# Mutating a minibinder against a DUF2510 domain-containing protein

The target was a DUF2510 domain-containing protein from *Salinispora arenicola*.

Target sequence: MEVEKTESPTVHTPAAAAHVPTQRVPQVIAGWYLDPSGRWTYRFWDGQGWTEKVSGGDGRLWSDSTTLPLWCAPTTDGLVDGQQPHTLVDQIMTLQKNDIHAALLLTVRCIDAVENDARINGYGVAPWYYERAAIIFARLADPATEVAVLERFARQRHAPGAKPPQLIDRLRRLRQATGA

Starting binder sequence: SIEEILEKYNHYTYIDIFEEAIHLMKKYDKKVAKKLQKALDDRDKKKLIKIFAQSKYSKEILKKLDEAFGQ

Predicted structure:
């Protein structure tokens, strides 16, 4: 899937084709993605927009009717607000000290961007973002969601080096501690 | 230079790259690897670059980093 840079969101009006949301609807397949609001672990994207279907990662399904702007859509261009994820590392670290939920949101947006960029360009995902998310979920005392993000990492092609196996070991230990 | 590696492979974080650099450095000079690890724990990117540049093994490790991340 080719990634296009996103323009400003457009307010829904009936002047255009009735069955298509406004311009620049992201071309991301329907499925469950990390919740960009940070209120839940996962949120369902129906192919056209975020829905109210959410999950905490423990198998329970919930409804959260919070409206999410399209600019929070899963990224398809490898960028977060027009920036490469690696330029956001220091901002994530600062946010973790001051606003852990904002840090989580930014980190999960980076995970989506990194996976898209890695898939398009044929390399392994950077492990730092997954480790950061896991650390944040551990600090929030949410081991089920920590398992879920590490399982997401395990399904990706990995960067070279020693860190990816270390994250897989973290997942193994966490699964045994939680019975997952 | 390490800065060139960081820019060439900017789809990784500087933390990811320096973690591998430290892993490799342990095979050459554990004292420098320890200094790098402390600077990494402090998230001090400038100090990481400075310590790495002063190592006599930096050229060999840069080659290994480029080979590894260039796959």
């Amino acid at each position: 899937m080719e990634v296009e840079k996103t323009e400003s969101p457009t307010v829904h009006t009936p002047a255009a084709a009735a069955h298509v949301p406004t311009q620049r609807v992201p071309q991301v397949i329907a499925g469950w993605y990390l919740d960009p609001s940070g209120r839940w672990t996962y949120r369902f994207w129906d192919g056209q927009g975020w829905t109210e279907k959410v999950s905490g990662g423990d198998g329970r399904l919930w409804s959260d009717s919070t409206t999410l702007p399209l600019w929070c859509a899963p990224t398809t261009d490898g960028l977060v607000d027009g920036q490469q994820p690696h330029t956001l590392v220091d901002q994530i670290m600062t946010l973790q000290k001051n606003d852990i939920h904002a840090a989580l949101l930014l980190t999960v947006r980076c995970i989506d961007a990194v996976e898209n960029d890695a898939r398009i360009n044929g390399y392994g995902v950077a492990p730092w973002y997954y480790e950061r998310a896991a650390i944040i979920f551990a600090r929030l005392a949410d081991p089920a969601t920590e398992v879920a993000v590490l399982e997401r990492f395990a399904r990706q092609r990995h960067a070279p080096g020693a860190k990816p196996p270390q994250l897989i070991d973290r997942l193994r230990r966490l699964r045994q501690a939680t019975g997952a | 230079s390490i800065e060139e590696i960081l820019e060439k492979y900017n789809h990784y974080t500087y933390i990811d790259i320096f973690e591998e650099a430290i892993h490799l450095m342990k095979k050459y000079d554990k004292k420098v690897a320890k200094k790098l690890q402390k600077a990494l724990d402090d998230r001090d990117k400038k100090k990481l670059i400075k310590i790495f540049a002063q190592s006599k093994y930096s050229k060999e490790i840069l080659k290994k980093l480029d080979e590894a991340f260039g796959q």

All structures and binding effects described here were computed, and none was measured.

## Step 1: p.Ile2Leu

Ile2, in the binder's first helix, made no steady target contact. The complex with p.Ile2Leu was predicted to be tighter, and this variant became the reference, the design on which subsequent mutations were made.

Leu2 made no steady contact either. Elsewhere, binder Tyr14 gained packing and a hydrogen bond with target Asp90, and binder Ile15 settled against target Val89, while binder Asn10 lost its hydrogen bond to target Gln84. Any benefit was probably indirect.

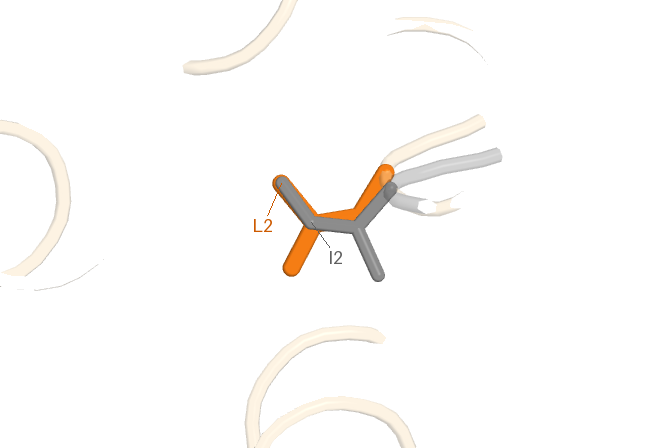
The p.Ile2Leu site, with the old side chain gray and the new one orange; target residues, blue in close-ups, are too distant to appear. Here and below, any dashes link polar atoms that lie close in one sampled model; only those that persist from model to model count as bonds in the text.

## Step 2: p.Glu20Arg

Glu20, in the binder's second helix, lay against target Gly161 and hydrogen-bonded to the backbone of Ala162. Predicted binding under p.Glu20Arg was severely impaired, so the reference stayed.

The variant could not be placed reliably on the target. Ala162 begins a target helix, where exposed backbone NH groups suit a carboxylate, and arginine probably could not fill that role.

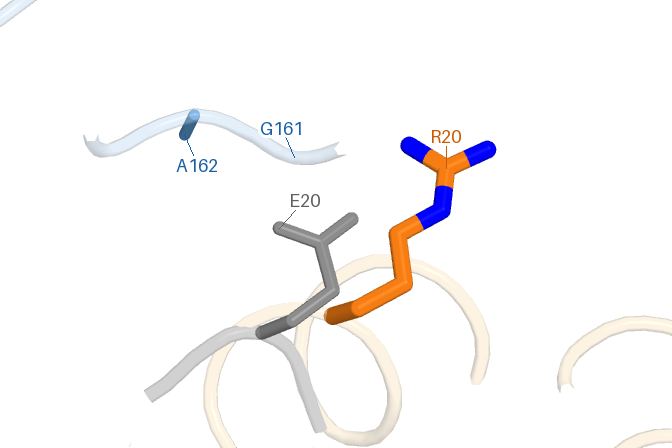
The p.Glu20Arg site beside target Gly161 and Ala162.

## Step 3: p.Ala68Ile

Ala68, in the binder's fifth helix, rested on target Pro160. With p.Ala68Ile, modelled target engagement improved, and the mutation joined Leu2 in the reference.

Ile68 touched the same proline. Its larger nonpolar side chain may have covered the ring more fully.

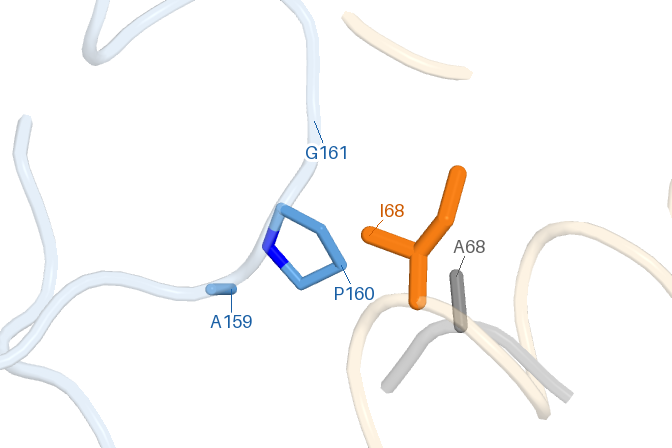
The p.Ala68Ile site with target Ala159, Pro160 and Gly161.

## Step 4: p.Tyr14His

Tyr14, in the binder's second helix, both packed against and hydrogen-bonded to target Asp90. Under p.Tyr14His, the interaction was predicted to be strongly disfavoured, and the mutation was dropped.

His14 held no steady contact. Histidine can donate a hydrogen bond, but it was probably too short to reach Asp90.

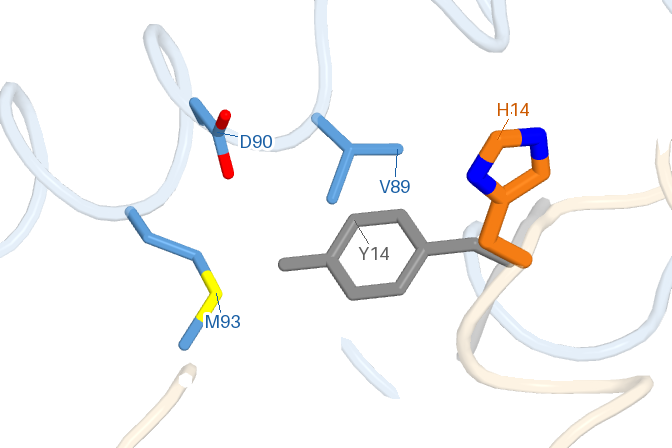
The p.Tyr14His site with target Val89, Asp90 and Met93.

## Step 5: p.Tyr12Val

Tyr12, in a binder loop, hydrogen-bonded to the backbone of target Gly124 and lay across Ala126, Pro127 and Ala159. The p.Tyr12Val variant was a weaker predicted binder than the reference and was set aside.

Val12 kept only the Ala126 contact. It has no hydroxyl and seemed too small to span this patch.

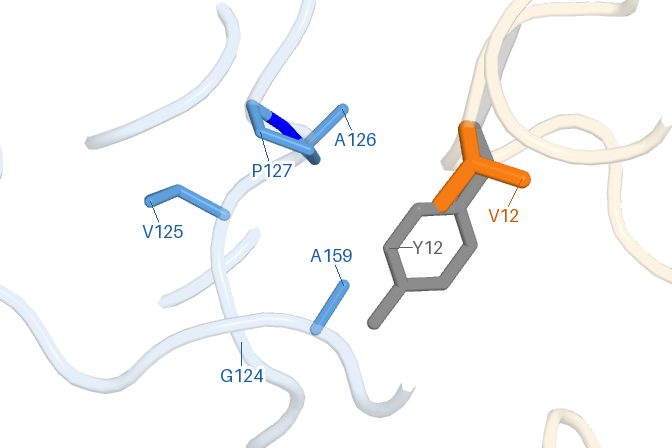
The p.Tyr12Val site with target Gly124 to Pro127 and Ala159.

## Step 6: p.Glu20Leu

This mutation replaced the binder glutamate that met target Gly161 and Ala162. The p.Glu20Leu complex was predicted to be far looser, leaving the reference unchanged.

Again, no dependable binding arrangement emerged. Leucine is uncharged, so arginine's positive charge was unlikely to be the whole problem in step 2; both side chains lack a hydrogen-bond acceptor.

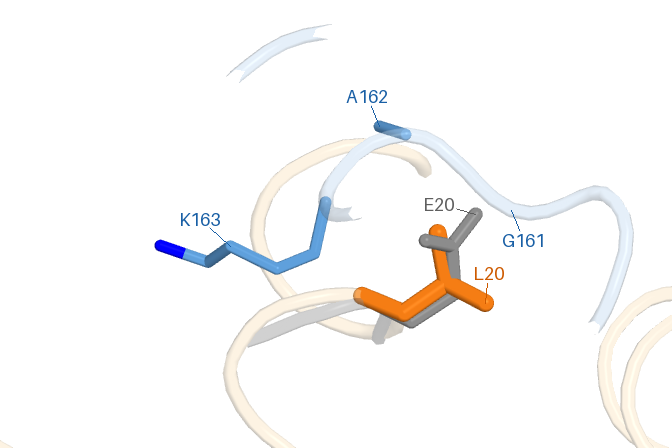
The p.Glu20Leu variant laid onto the earlier design's pose, near target Gly161, Ala162 and Lys163.

## Step 7: p.Arg43Leu

Arg43, in a binder loop, formed a salt bridge with target Asp90, packed against Met93 and sat near the like-charged Lys97. Computed binding was impaired by p.Arg43Leu, which was not kept.

Leu43 retained only the Met93 contact, and binder Tyr14 also lost its hydrogen bond to Asp90. These polar interactions apparently mattered more than relief from the neighbouring positive charge.

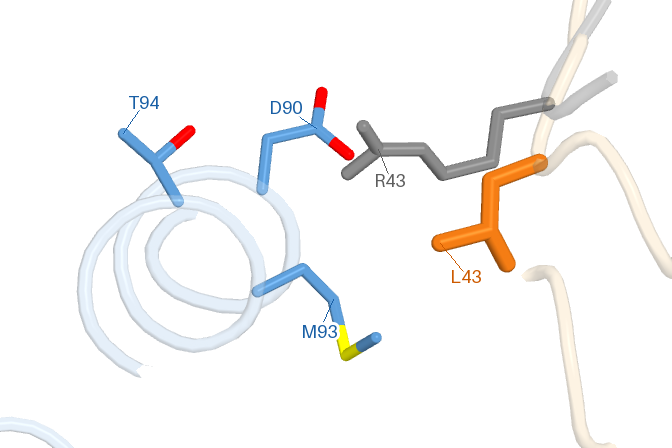
The p.Arg43Leu site with target Asp90, Met93 and Thr94.

## Step 8: p.Glu19His

Glu19, in the binder's second helix, made a salt bridge with target Lys163 while lying near the like-charged Glu131. Predicted engagement fell with p.Glu19His, and the reference stood.

His19 packed against Lys163 and hydrogen-bonded to target Gln166. Binder Tyr12 gained contacts with target Tyr123 and Pro160, while binder Thr13 left target Trp128. The new contacts seemingly could not make up for the salt bridge.

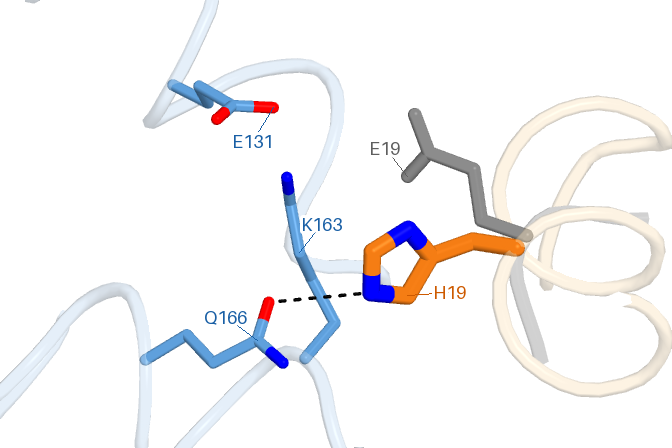
The p.Glu19His site with target Glu131, Lys163 and Gln166.

## Step 9: p.Glu20Ile

Binder Glu20, hydrogen-bonded to the backbone of target Ala162, was now exchanged for a β-branched residue. The modelled interaction under p.Glu20Ile was heavily disfavoured, and the variant was discarded.

Ile20 packed against target Pro160 and Gly161 but made no hydrogen bond. Binder His23 lost touch with Ala162, and binder Tyr14 lost its hydrogen bond to target Asp90. As with arginine and leucine, the missing carboxylate was the likely cause.

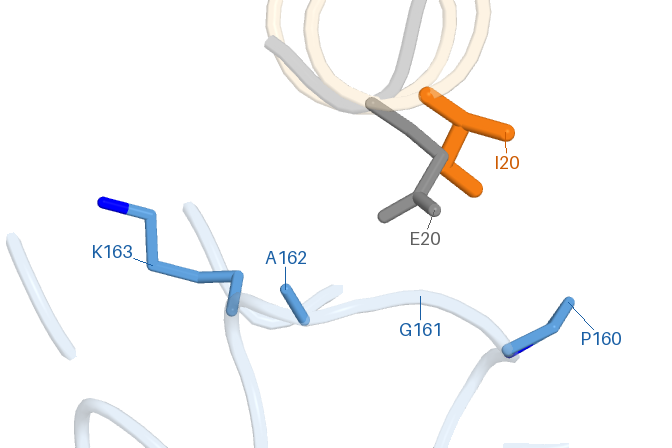
The p.Glu20Ile site with target Pro160 to Lys163.

## Step 10: p.Asp16Glu

Asp16, in the binder's second helix, packed against target Trp128 and hydrogen-bonded to its backbone. The p.Asp16Glu variant was expected to bind much more weakly than the reference and was not adopted.

Glu16 kept both interactions and added contacts with target Ala126 and Pro127, although binder Arg43 slipped off target Met93. These contacts did not readily explain so large a drop; the extra methylene may have strained the fit.

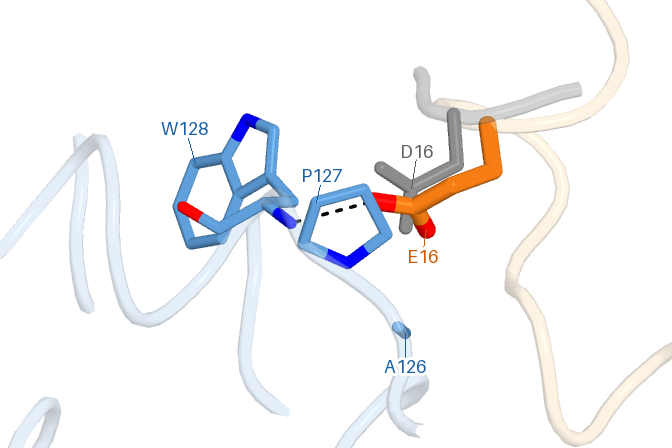
The p.Asp16Glu site with target Ala126, Pro127 and Trp128.

## Step 11: p.Tyr14Gly

This mutation removed the binder tyrosine side chain that engaged target Asp90. The complex with p.Tyr14Gly was computed to be much looser, so Tyr14 stayed.

Like histidine, glycine made no steady contact, again suggesting that reaching Asp90 mattered. Glycine may also have destabilised the helix.

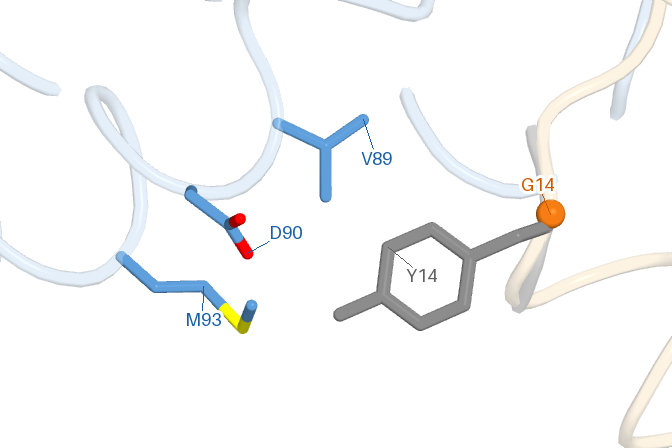
The p.Tyr14Gly site with target Val89, Asp90 and Met93.

## Step 12: p.Tyr12His

Here a smaller ring replaced binder Tyr12, which spanned target Gly124, Ala126, Pro127 and Ala159. Predicted binding suffered under p.Tyr12His, and the reference was retained.

His12 only grazed target His86, Ala126 and Ala159, and the Gly124 hydrogen bond disappeared. Taken with valine, this suggested a need for tyrosine's length and hydroxyl.

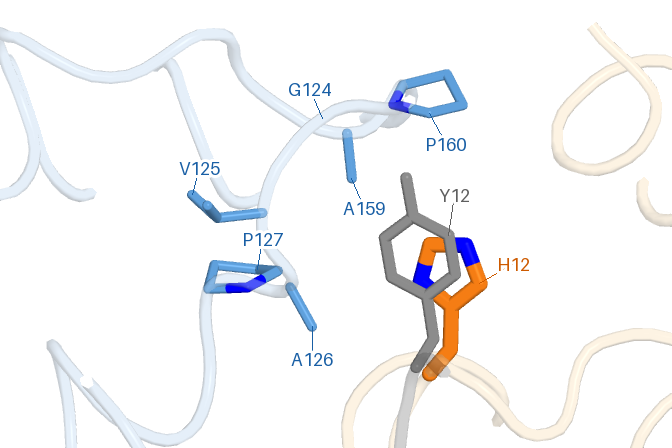
The p.Tyr12His site with target Gly124 to Pro127, Ala159 and Pro160.

## Step 13: p.Arg43Lys

Binder Arg43, which paired with target Asp90 and leaned on Met93, was exchanged for another cation. Modelled engagement was reduced with p.Arg43Lys, so arginine remained.

Lys43 still touched Met93 and sat near target Lys97, but it formed no salt bridge. Pairing with Asp90 probably depended on arginine's reach and broad guanidinium group as well as its charge.

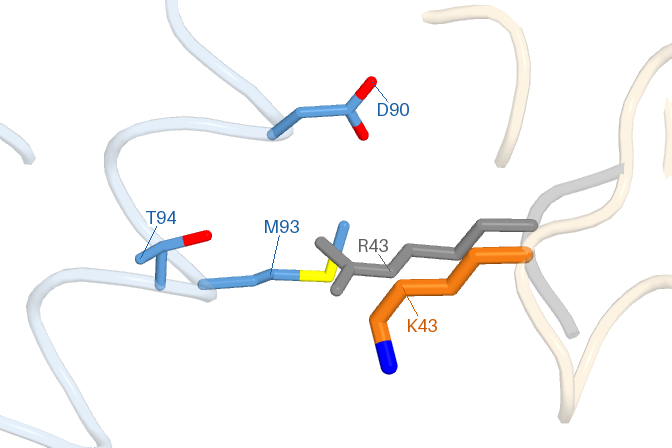
The p.Arg43Lys site with target Asp90, Met93 and Thr94.

## Step 14: p.Asp16Lys

This mutation reversed the charge of binder Asp16, the partner of target Trp128. Under p.Asp16Lys, the interaction was predicted to be sharply disfavoured, and the change was not carried forward.

The variant's position on the target was uncertain. Lysine cannot accept a hydrogen bond from a backbone NH and, like glutamate, may have been too long for the site.

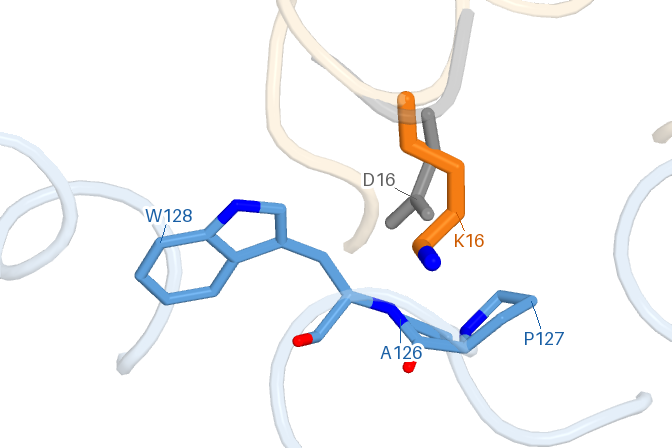
The p.Asp16Lys variant laid onto the earlier design's pose, near target Ala126, Pro127 and Trp128.

## Step 15: p.Glu19Met

Binder Glu19, between target Lys163 and Glu131, was replaced by a flexible nonpolar residue. The p.Glu19Met variant was a far weaker predicted binder than the reference and was dropped.

Met19 merely brushed Lys163. Both substitutions here lost the salt bridge, and histidine's hydrogen bond to target Gln166 may explain why it cost less.

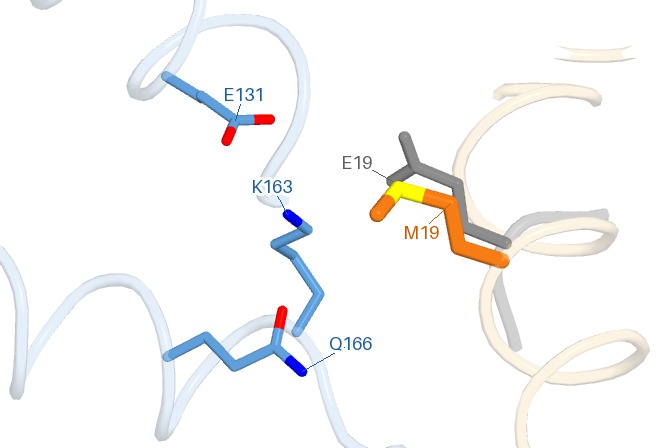
The p.Glu19Met site with target Glu131, Lys163 and Gln166.

## Step 16: p.His11Leu

His11, in a binder loop, packed against target Tyr123. The p.His11Leu complex was predicted to be looser, and the reference kept its histidine.

Leu11 also touched Tyr123, so the contacts left the decline unexplained. A flat ring may simply suit the tyrosine better.

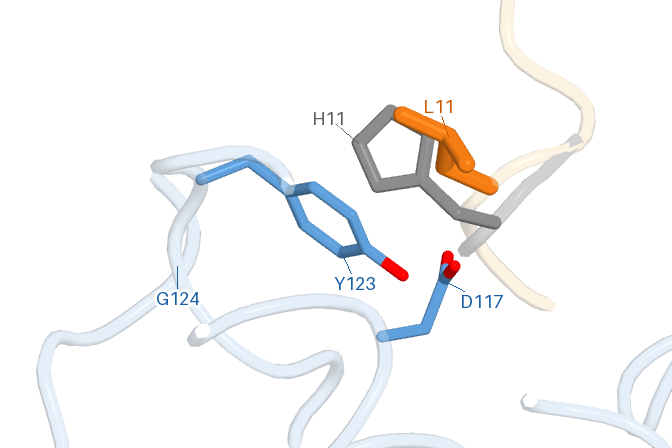
The p.His11Leu site with target Asp117, Tyr123 and Gly124.

## The final design

The best design carried p.Ile2Leu/p.Ala68Ile. It was predicted to bind far better than the starting binder, and its interface was modelled with confidence.

Final binder sequence: SLEEILEKYNHYTYIDIFEEAIHLMKKYDKKVAKKLQKALDDRDKKKLIKIFAQSKYSKEILKKLDEIFGQ

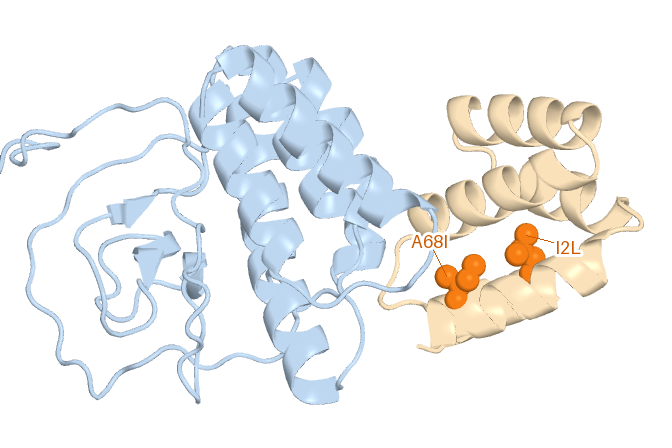
The final complex, with the target pale blue, the binder pale orange and the Leu2 and Ile68 side chains as orange spheres.

## What this target wants from a binder

The predictions favoured an interface carried by the binder's second helix and the loop before it. Two binder carboxylates met the target backbone: a short Asp16 at Trp128, and Glu20 at Ala162. A third, Glu19, paired with target Lys163. Target Asp90 was best served by long hydrogen-bond donors, binder Tyr14 and Arg43.

For packing, the models preferred binder Tyr12 across target Ala126, Pro127 and Ala159, binder His11 against target Tyr123, and the bulkier, nonpolar Ile68 on target Pro160. Away from the interface, they preferred leucine at binder position 2.

The predictions argued against removing any of the three carboxylates, lengthening binder Asp16, or shortening binder Tyr12, Tyr14 or Arg43. Even swaps that preserved charge or an aromatic ring were disfavoured, suggesting that reach and geometry matter here as much as chemical class.